# Varying a nanobody against a PRC-barrel protein

The target is a PRC-barrel domain-containing protein from Bacillota.

Target sequence: MVKTSDLKEKEVINIRDGSRLGLIYDIEIDLNRGVVEAVYIPGSSRLLSFFGRNDEYVIRWEDIIKIGKDVILVDYDTNSNRSRKNIDLEE

Starting nanobody, numbered sequentially along the chain: QLQLQESGPGLVKPSETLSLTCTVSGGSVSDDFDLWGWIRQPPGKGLEWIGHIFEGGYTVYNPSLENRVTISVDTSKNQFSLKLSSVTAADTAVYYCARQHIDDDTAEISDYRGQGTLVTVSS

The predicted pose of the binder on its target:
């Protein structure tokens, strides 16, 4: 059993490349099904948040691999969802 | 104390499957927060990550190789393995097994890599 406040204190690490993504700041819940859909981590630039959050990580719940004491391990594919930076390459 | 030793055939024919085993000593393939993986370096080129396997059998593969690659763990022998199918001369490289450890208390990441083994794909 984990509280959302506990989740927000854990460092999120992408096991695909070993990068630290940071801390969860928001959690998306599907109220109809009572499940967590995704967690949100701020990107590298806070100034861009005023322009529509183009610089944040959205990690779907199924991509969370392990929740540890002080870390959360995720599989975030920066190349597929990565088309965010190279969106013009996506179909 | 941790030691990783690659083993397997040094010569593989084109279209066959390259198969390597990494034997782990001074540690356990079942330890929490460890990713066990494979990296290769083709002659005259940089290192290329192949993939990792995490506890519970969870695998992450390089997208360019994912259709040909399988990484698995044998906990009874304290080993993990690489199978790369349908090889060509482009798969000739020095292959390294590796452990990436994530410290659950500090979120620090440390890497350890074996000595490497040359695999040549040639008819």
């Amino acid at each position: 059993m984990v509280k959302t406040s506990d989740l927000k204190e854990k460092e999120v690490i992408n096991i695909r490349d070993g990068s630290r993504l940071g801390l969860i700041y928001d959690i998306e819940i599907d109220l109809n099904r009572g499940v967590v859909e995704a967690v949100y981590i701020p990107g590298s630039s806070r100034l861009l948040s005023f322009f529509g959050r183009n610089d944040e990580y959205v990690i779907r719940w199924e991509d969370i691999i392990k929740i540890g004491k002080d870390v959360i391990l995720v599989d975030y594919d920066t190349n597929s969802n990565r088309s965010r930076k190279n969106i013009d390459l996506e179909e | 104390q941790l030691q990783l030793q690659e083993s397997g055939p040094g010569l593989v024919k084109p279209s066959e499957t390259l198969s390597l085993t990494c034997t782990v000593s001074g540690g356990s393939v079942s330890d929490d927060f460890d990713l066990w993986g494979w990296i290769r370096q083709p002659p005259g080129k940089g290192l290329e990550w192949i993939g990792h396997i995490f506890e519970g059998g969870y695998t992450v593969y390089n997208p360019s190789l994912e259709n040909r690659v399988t990484i698995s763990v044998d906990t009874s022998k304290n080993q993990f393995s690489l199978k790369l199918s349908s090889v060509t001369a482009a798969d000739t490289a020095v292959y390294y097994c590796a452990r990436q450890h994530i410290d659950d208390d500090t979120a620090e990441i440390s890497d350890y890599r074996g000595q490497g083994t040359l695999v040549t794909v040639s008819s």

Every structure and outcome here is a computed view of the interface, not a lab measurement.

Under Q100M and E108Q, both in the binder's CDR3 loop, predicted affinity moves upward. Q100 only grazes the target's G18, whereas M100 rests against both G18 and I15. A flexible, nonpolar methionine plausibly suits that patch better than an amide. Binder position 108 just brushes the target's R20 either way, though neither substitution is tested alone. Both carry forward, and this variant becomes the reference, the design on which the next is built.

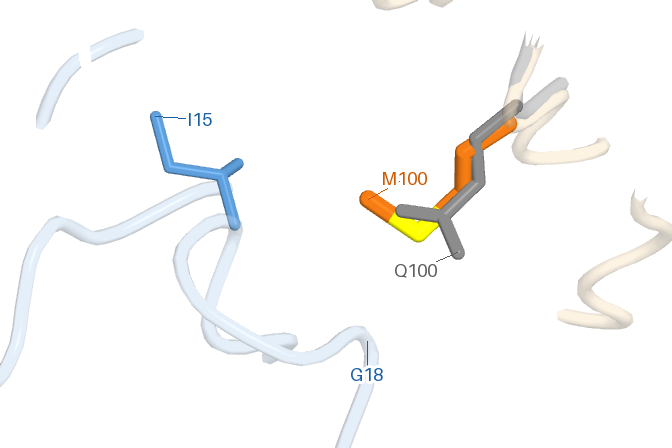
Q100M beside target I15 and G18, with the old side chain gray, the new one orange and target residues blue. Dashes in these pictures mark polar contacts in a single prediction; only those that persist from model to model count as bonds in the text.

In the F33Y, F54V and Y61S variant, predicted binding is far weaker than in the reference, and no reliable pose emerges. In the reference, the binder's F33 in CDR1 and F54 in CDR2 both lean on target K66 and L73, while Y61 only skims target R16. Adding a hydroxyl to one ring and removing the other may spoil that packing. The reference stays.

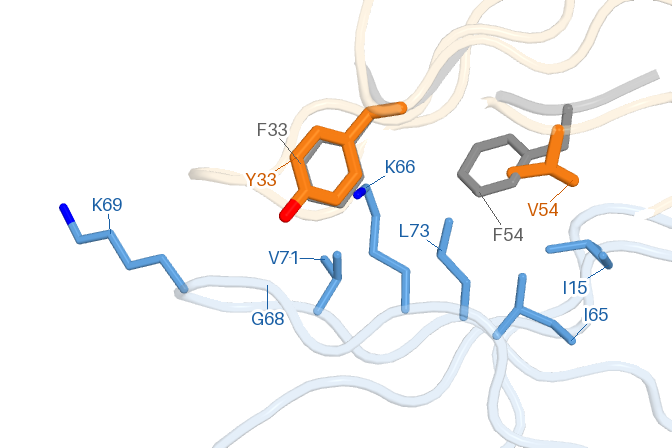
F33Y and F54V with target residues including I65, K66, V71 and L73.

Think of V60I, Q108E and I109V as a predicted upgrade to binding. In CDR2, I60 keeps valine's contacts with target I15 and R16, and its extra carbon may improve the fit. In CDR3, the smaller V109 still meets target I13 and G18, and the restored E108 makes no lasting contact. Elsewhere, the binder's D32 now lies against target K66. Such similar contacts leave the cause unclear. All three substitutions enter the reference.

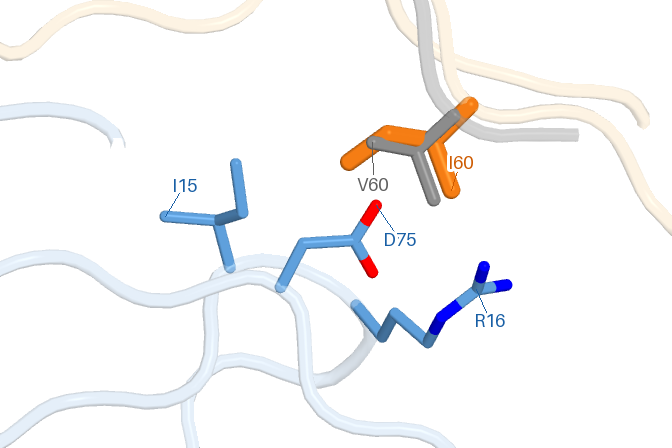
V60I beside target I15, R16 and D75.

Adding D32E, M100R and T106V should make binding tighter. R100 gives up methionine's contact with target I15, but hydrogen-bonds to the backbone of R16 and lies along D17 and G18. A long, positive hydrogen-bond donor seems well suited to this aspartate-bearing loop. In CDR1, E32 keeps the salt bridge to target K66 with less packing, and V106 in CDR3 has no steady partner. The binder also loses I102's contact with target I13 and a backbone-to-backbone hydrogen bond from D104 to target D70. The trio carries forward as the new reference.

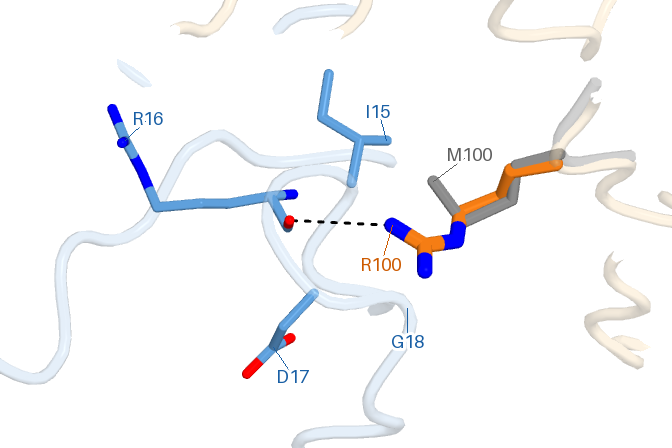
M100R beside target I15, R16, D17 and G18.

With F54L, R100M and D111N, the nanobody is predicted to bind worse. L54 still reaches target K66 and L73 but loses I15 and I65, and M100 cannot make arginine's hydrogen bond to the target's R16 backbone. Binder position 111 has no steady contact in either form. The lost packing or the lost bond could explain the decline, and the reference is unchanged.

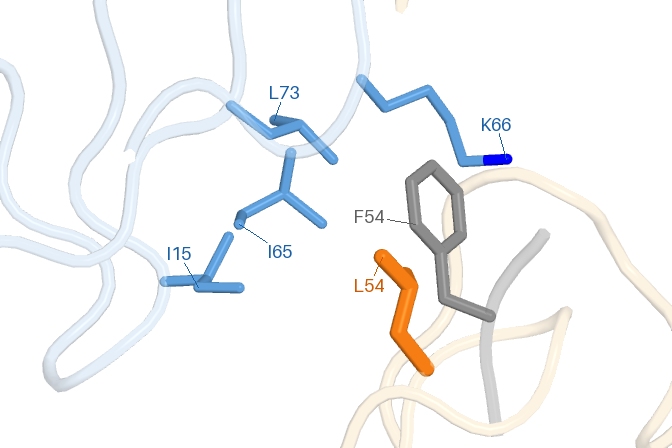
F54L with target I15, I65, K66 and L73.

Under F54S and Y58R, predicted affinity falls sharply, and the binder cannot be placed with confidence. Both reference rings in CDR2 touch target I65, and Y58 also hydrogen-bonds to target D75. Arginine might look like a good partner for that aspartate, but neither it nor a small serine is likely to replace the aromatic surface. Neither is kept.

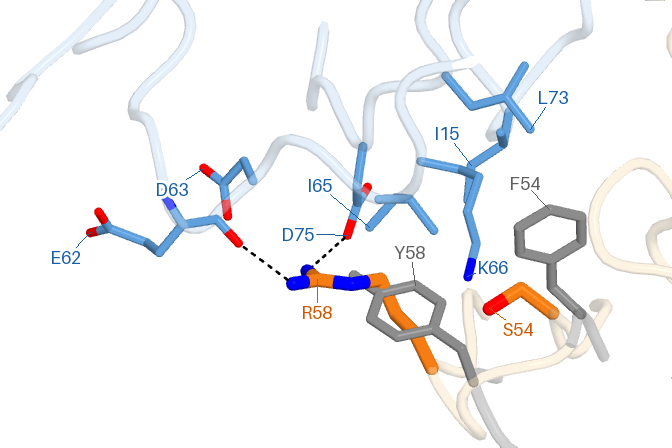
Y58R and F54S with target residues including I65, K66, L73 and D75.

In the Y61F, R100Q and D104L variant, the modelled bond with the target is far weaker than in the reference. The new contacts are uncertain, but the old ones suggest a reason. The binder's D104, in CDR3, hydrogen-bonds to the backbone of target K69, D70 and V71, which a leucine side chain cannot do. Losing R100's hold on the target loop around D17 may add to the cost. The variant is set aside.

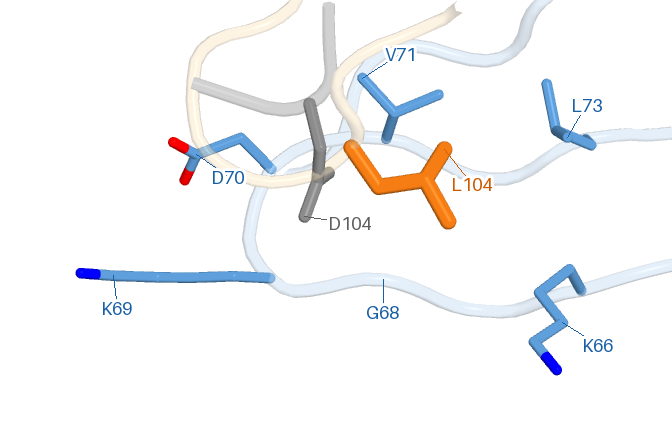
D104L with target residues including G68, K69, D70 and V71.

Think of E32Q, E55Y and D104N as a large downgrade to predicted binding, with no dependable pose. The binder's E32 and E55 both form salt bridges with target K66, and their replacements are neutral. Asparagine keeps D104's shape but trades an oxygen for a hydrogen-bond donor, which may fit the target backbone poorly. Three negative charges go at once, so none can be singled out. The reference retains them.

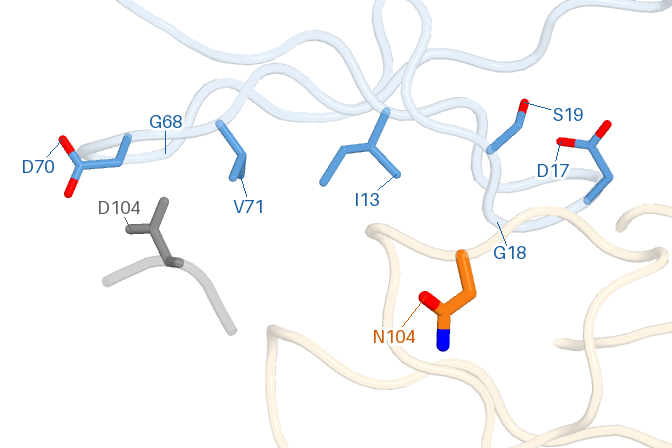
D104N laid onto the reference pose, with target residues including G18, G68, D70 and V71.

Adding E55F and E108W should make binding much weaker. In CDR2, E55 both lies against target K66 and pairs with its charge, while F55 finds no steady contact. W108, like the glutamate before it, has no regular partner. The binder's F33 and I102 also lose touch with target V71, so the missing salt bridge may unsettle nearby packing. Both substitutions are dropped.

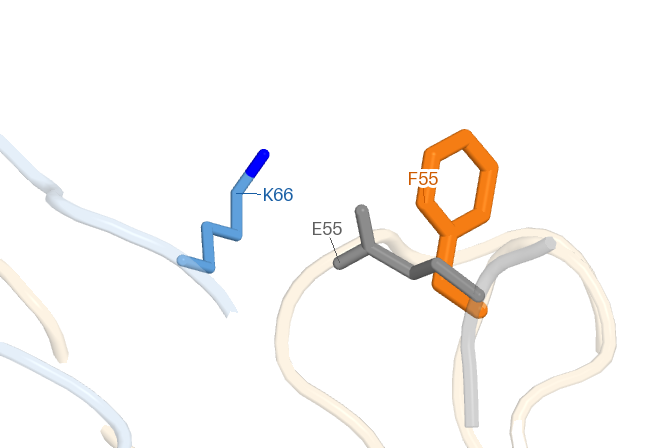
E55F beside target K66.

Here's the deal with Y58T, I60Y and D104R: this variant is predicted to bind far worse. Its placement is unresolved, and each substitution has a plausible cost. Threonine is probably too short to reach target D75, tyrosine may crowd target I15 and R16, and arginine brings a long hydrogen-bond donor where the binder's D104 offers a compact acceptor. The reference stands.

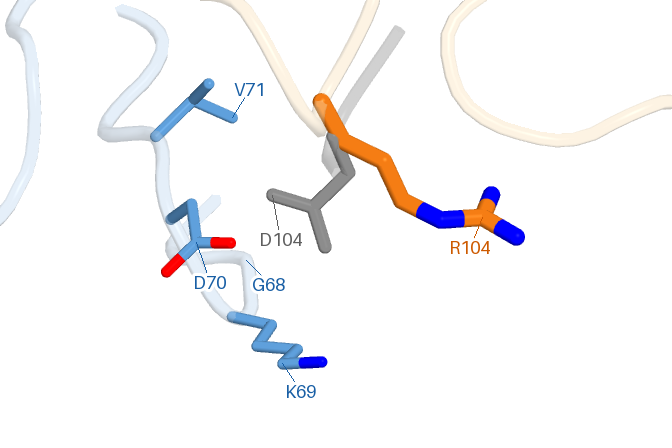
D104R laid onto the reference pose beside target G68, K69, D70 and V71.

Under Y61F, I102R and A107V, computed affinity drops steeply, leaving no trustworthy pose. In the reference CDR3, I102 sits on target V71 and L73, and A107 touches target E11. A charged arginine is probably unwelcome on those nonpolar strand residues, and valine may need more room than alanine has. None of the three is retained.

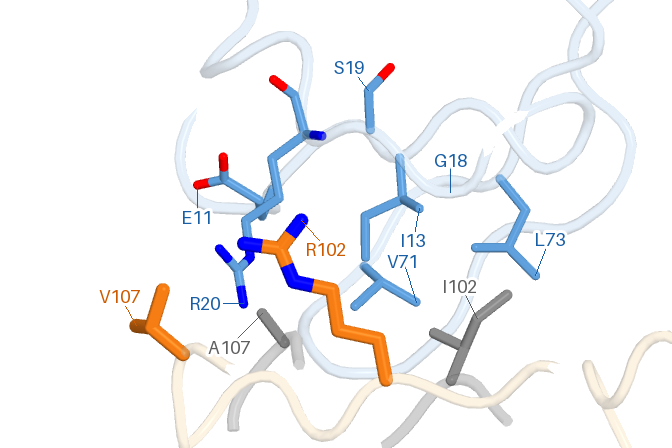
I102R and A107V laid onto the reference pose, with target residues including E11, I13, V71 and L73.

In the L35E, D105P and A107E variant, binding is expected to be far weaker than in the reference. With no settled pose, the explanation is tentative. E35 puts a charge where CDR1's leucine meets target I15, and E107 brings an acid toward the target's acidic E11. P105 removes a like charge near target D70 but may constrain the binder loop next to D104. The reference holds.

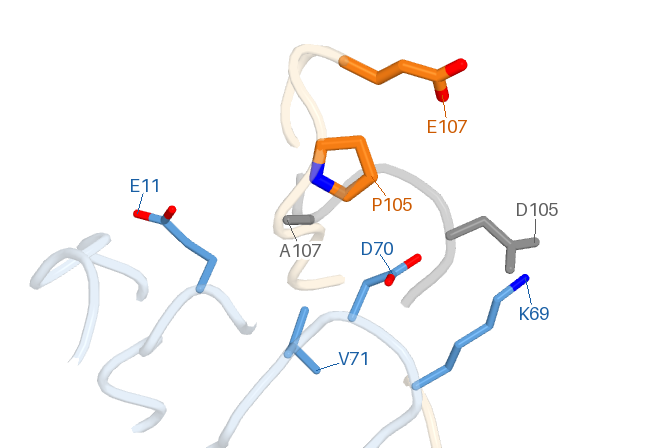
A107E and D105P laid onto the reference pose, with target E11, K69, D70 and V71.

Think of E32G, E55D and D105E as a predicted downgrade. G32 trades a salt bridge with target K66 for a backbone hydrogen bond, and the shorter D55 keeps its bridge but no longer lies along that lysine. E105 only brushes target D70, and the binder's I102 loses target V71. A looser hold on K66 is a reasonable explanation. The variant is not carried forward.

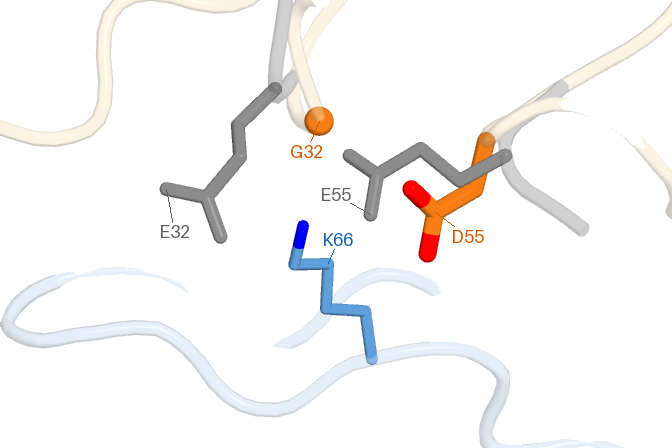
E55D and E32G beside target K66.

Adding E32D, L35F and R100Y should weaken binding greatly, and no clear pose results. Earlier references accommodate D32, so suspicion falls more on the new rings. F35 may be too bulky against target I15, while Y100 lacks arginine's charge and may miss its hydrogen bond to the target's R16 backbone. The reference is kept.

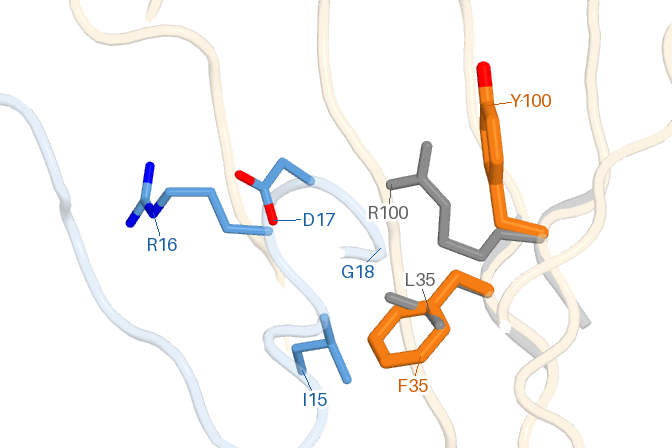
R100Y and L35F laid onto the reference pose, with target I15, R16, D17 and G18.

With F54Y and Y58S, the nanobody is predicted to bind far worse, and its position on the target is uncertain. Y54 would bring a hydroxyl toward the nonpolar target residues I15, I65 and L73. S58 keeps a hydroxyl but lacks the ring that covers target I65 and carries that group out to D75. Either could be costly, and neither is adopted.

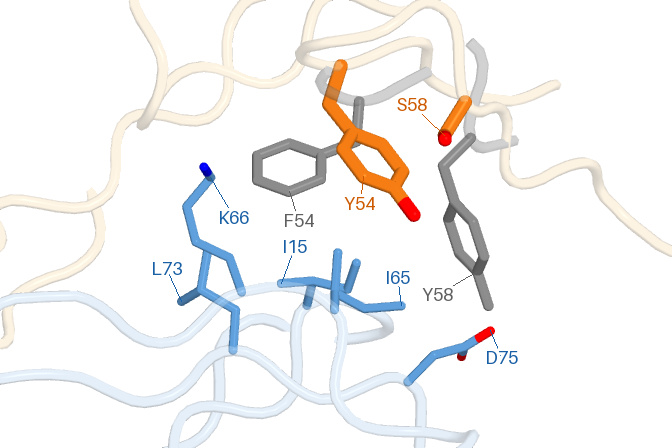
F54Y and Y58S with target I15, I65, K66, L73 and D75.

Under F33H and I60F, predicted affinity moves far downward, without a convincing pose. Histidine is smaller and more polar than F33, so it may cover target V71 and L73 less well. F60, like Y60 earlier, may be too large beside target I15 and R16. The reference again stays.

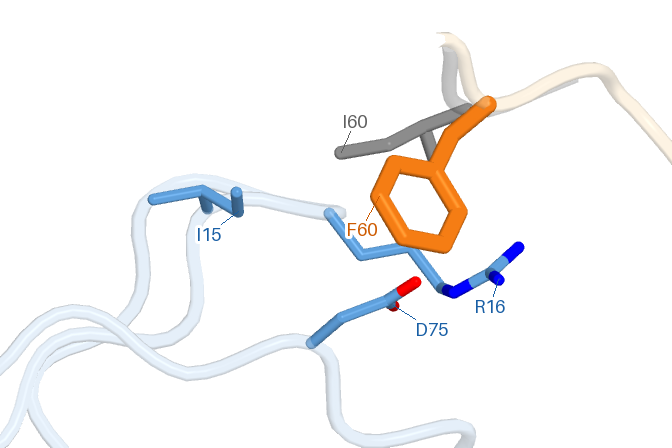
I60F laid onto the reference pose beside target I15, R16 and D75.

The best design overall is the fourth variant, which differs from the start by D32E, V60I, Q100R, T106V and I109V. It is predicted to bind far better than the start, with moderate confidence in its modelled interface.

Final sequence: QLQLQESGPGLVKPSETLSLTCTVSGGSVSDEFDLWGWIRQPPGKGLEWIGHIFEGGYTIYNPSLENRVTISVDTSKNQFSLKLSSVTAADTAVYYCARRHIDDDVAEVSDYRGQGTLVTVSS

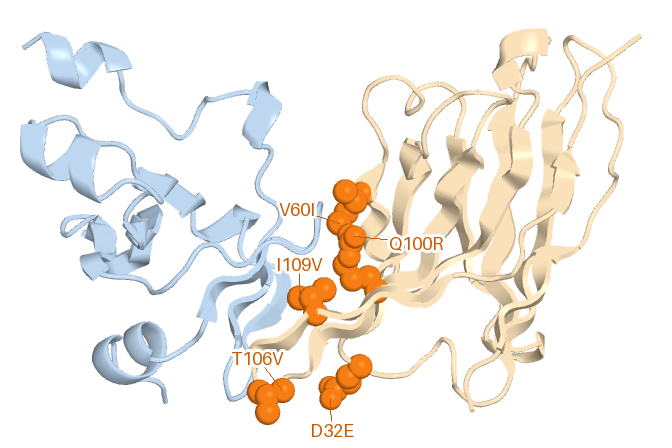
The final complex, with the target pale blue, the binder pale orange and side chains that differ from the start as orange spheres.

The predictions favor a binder that covers the target's nonpolar I13, I15, I65, V71 and L73 with well-sized hydrophobic side chains. That means phenylalanines at binder positions 33 and 54, aliphatic residues at 35, 60, 102 and 109, and a tyrosine at 58 that also bonds to target D75. Around this core, they favor glutamates at 32 and 55 for target K66, arginine at 100 for the target's R16 to G18 loop, and aspartate at 104 for the target backbone from K69 to V71.

They argue against shrinking the binder's aromatic residues or making them more polar, putting rings at 35 or 60, adding charge at 35, 102 or 107, and removing the acids at 55 or 104. Because every variant combines substitutions, these preferences are inferences from the series rather than isolated effects.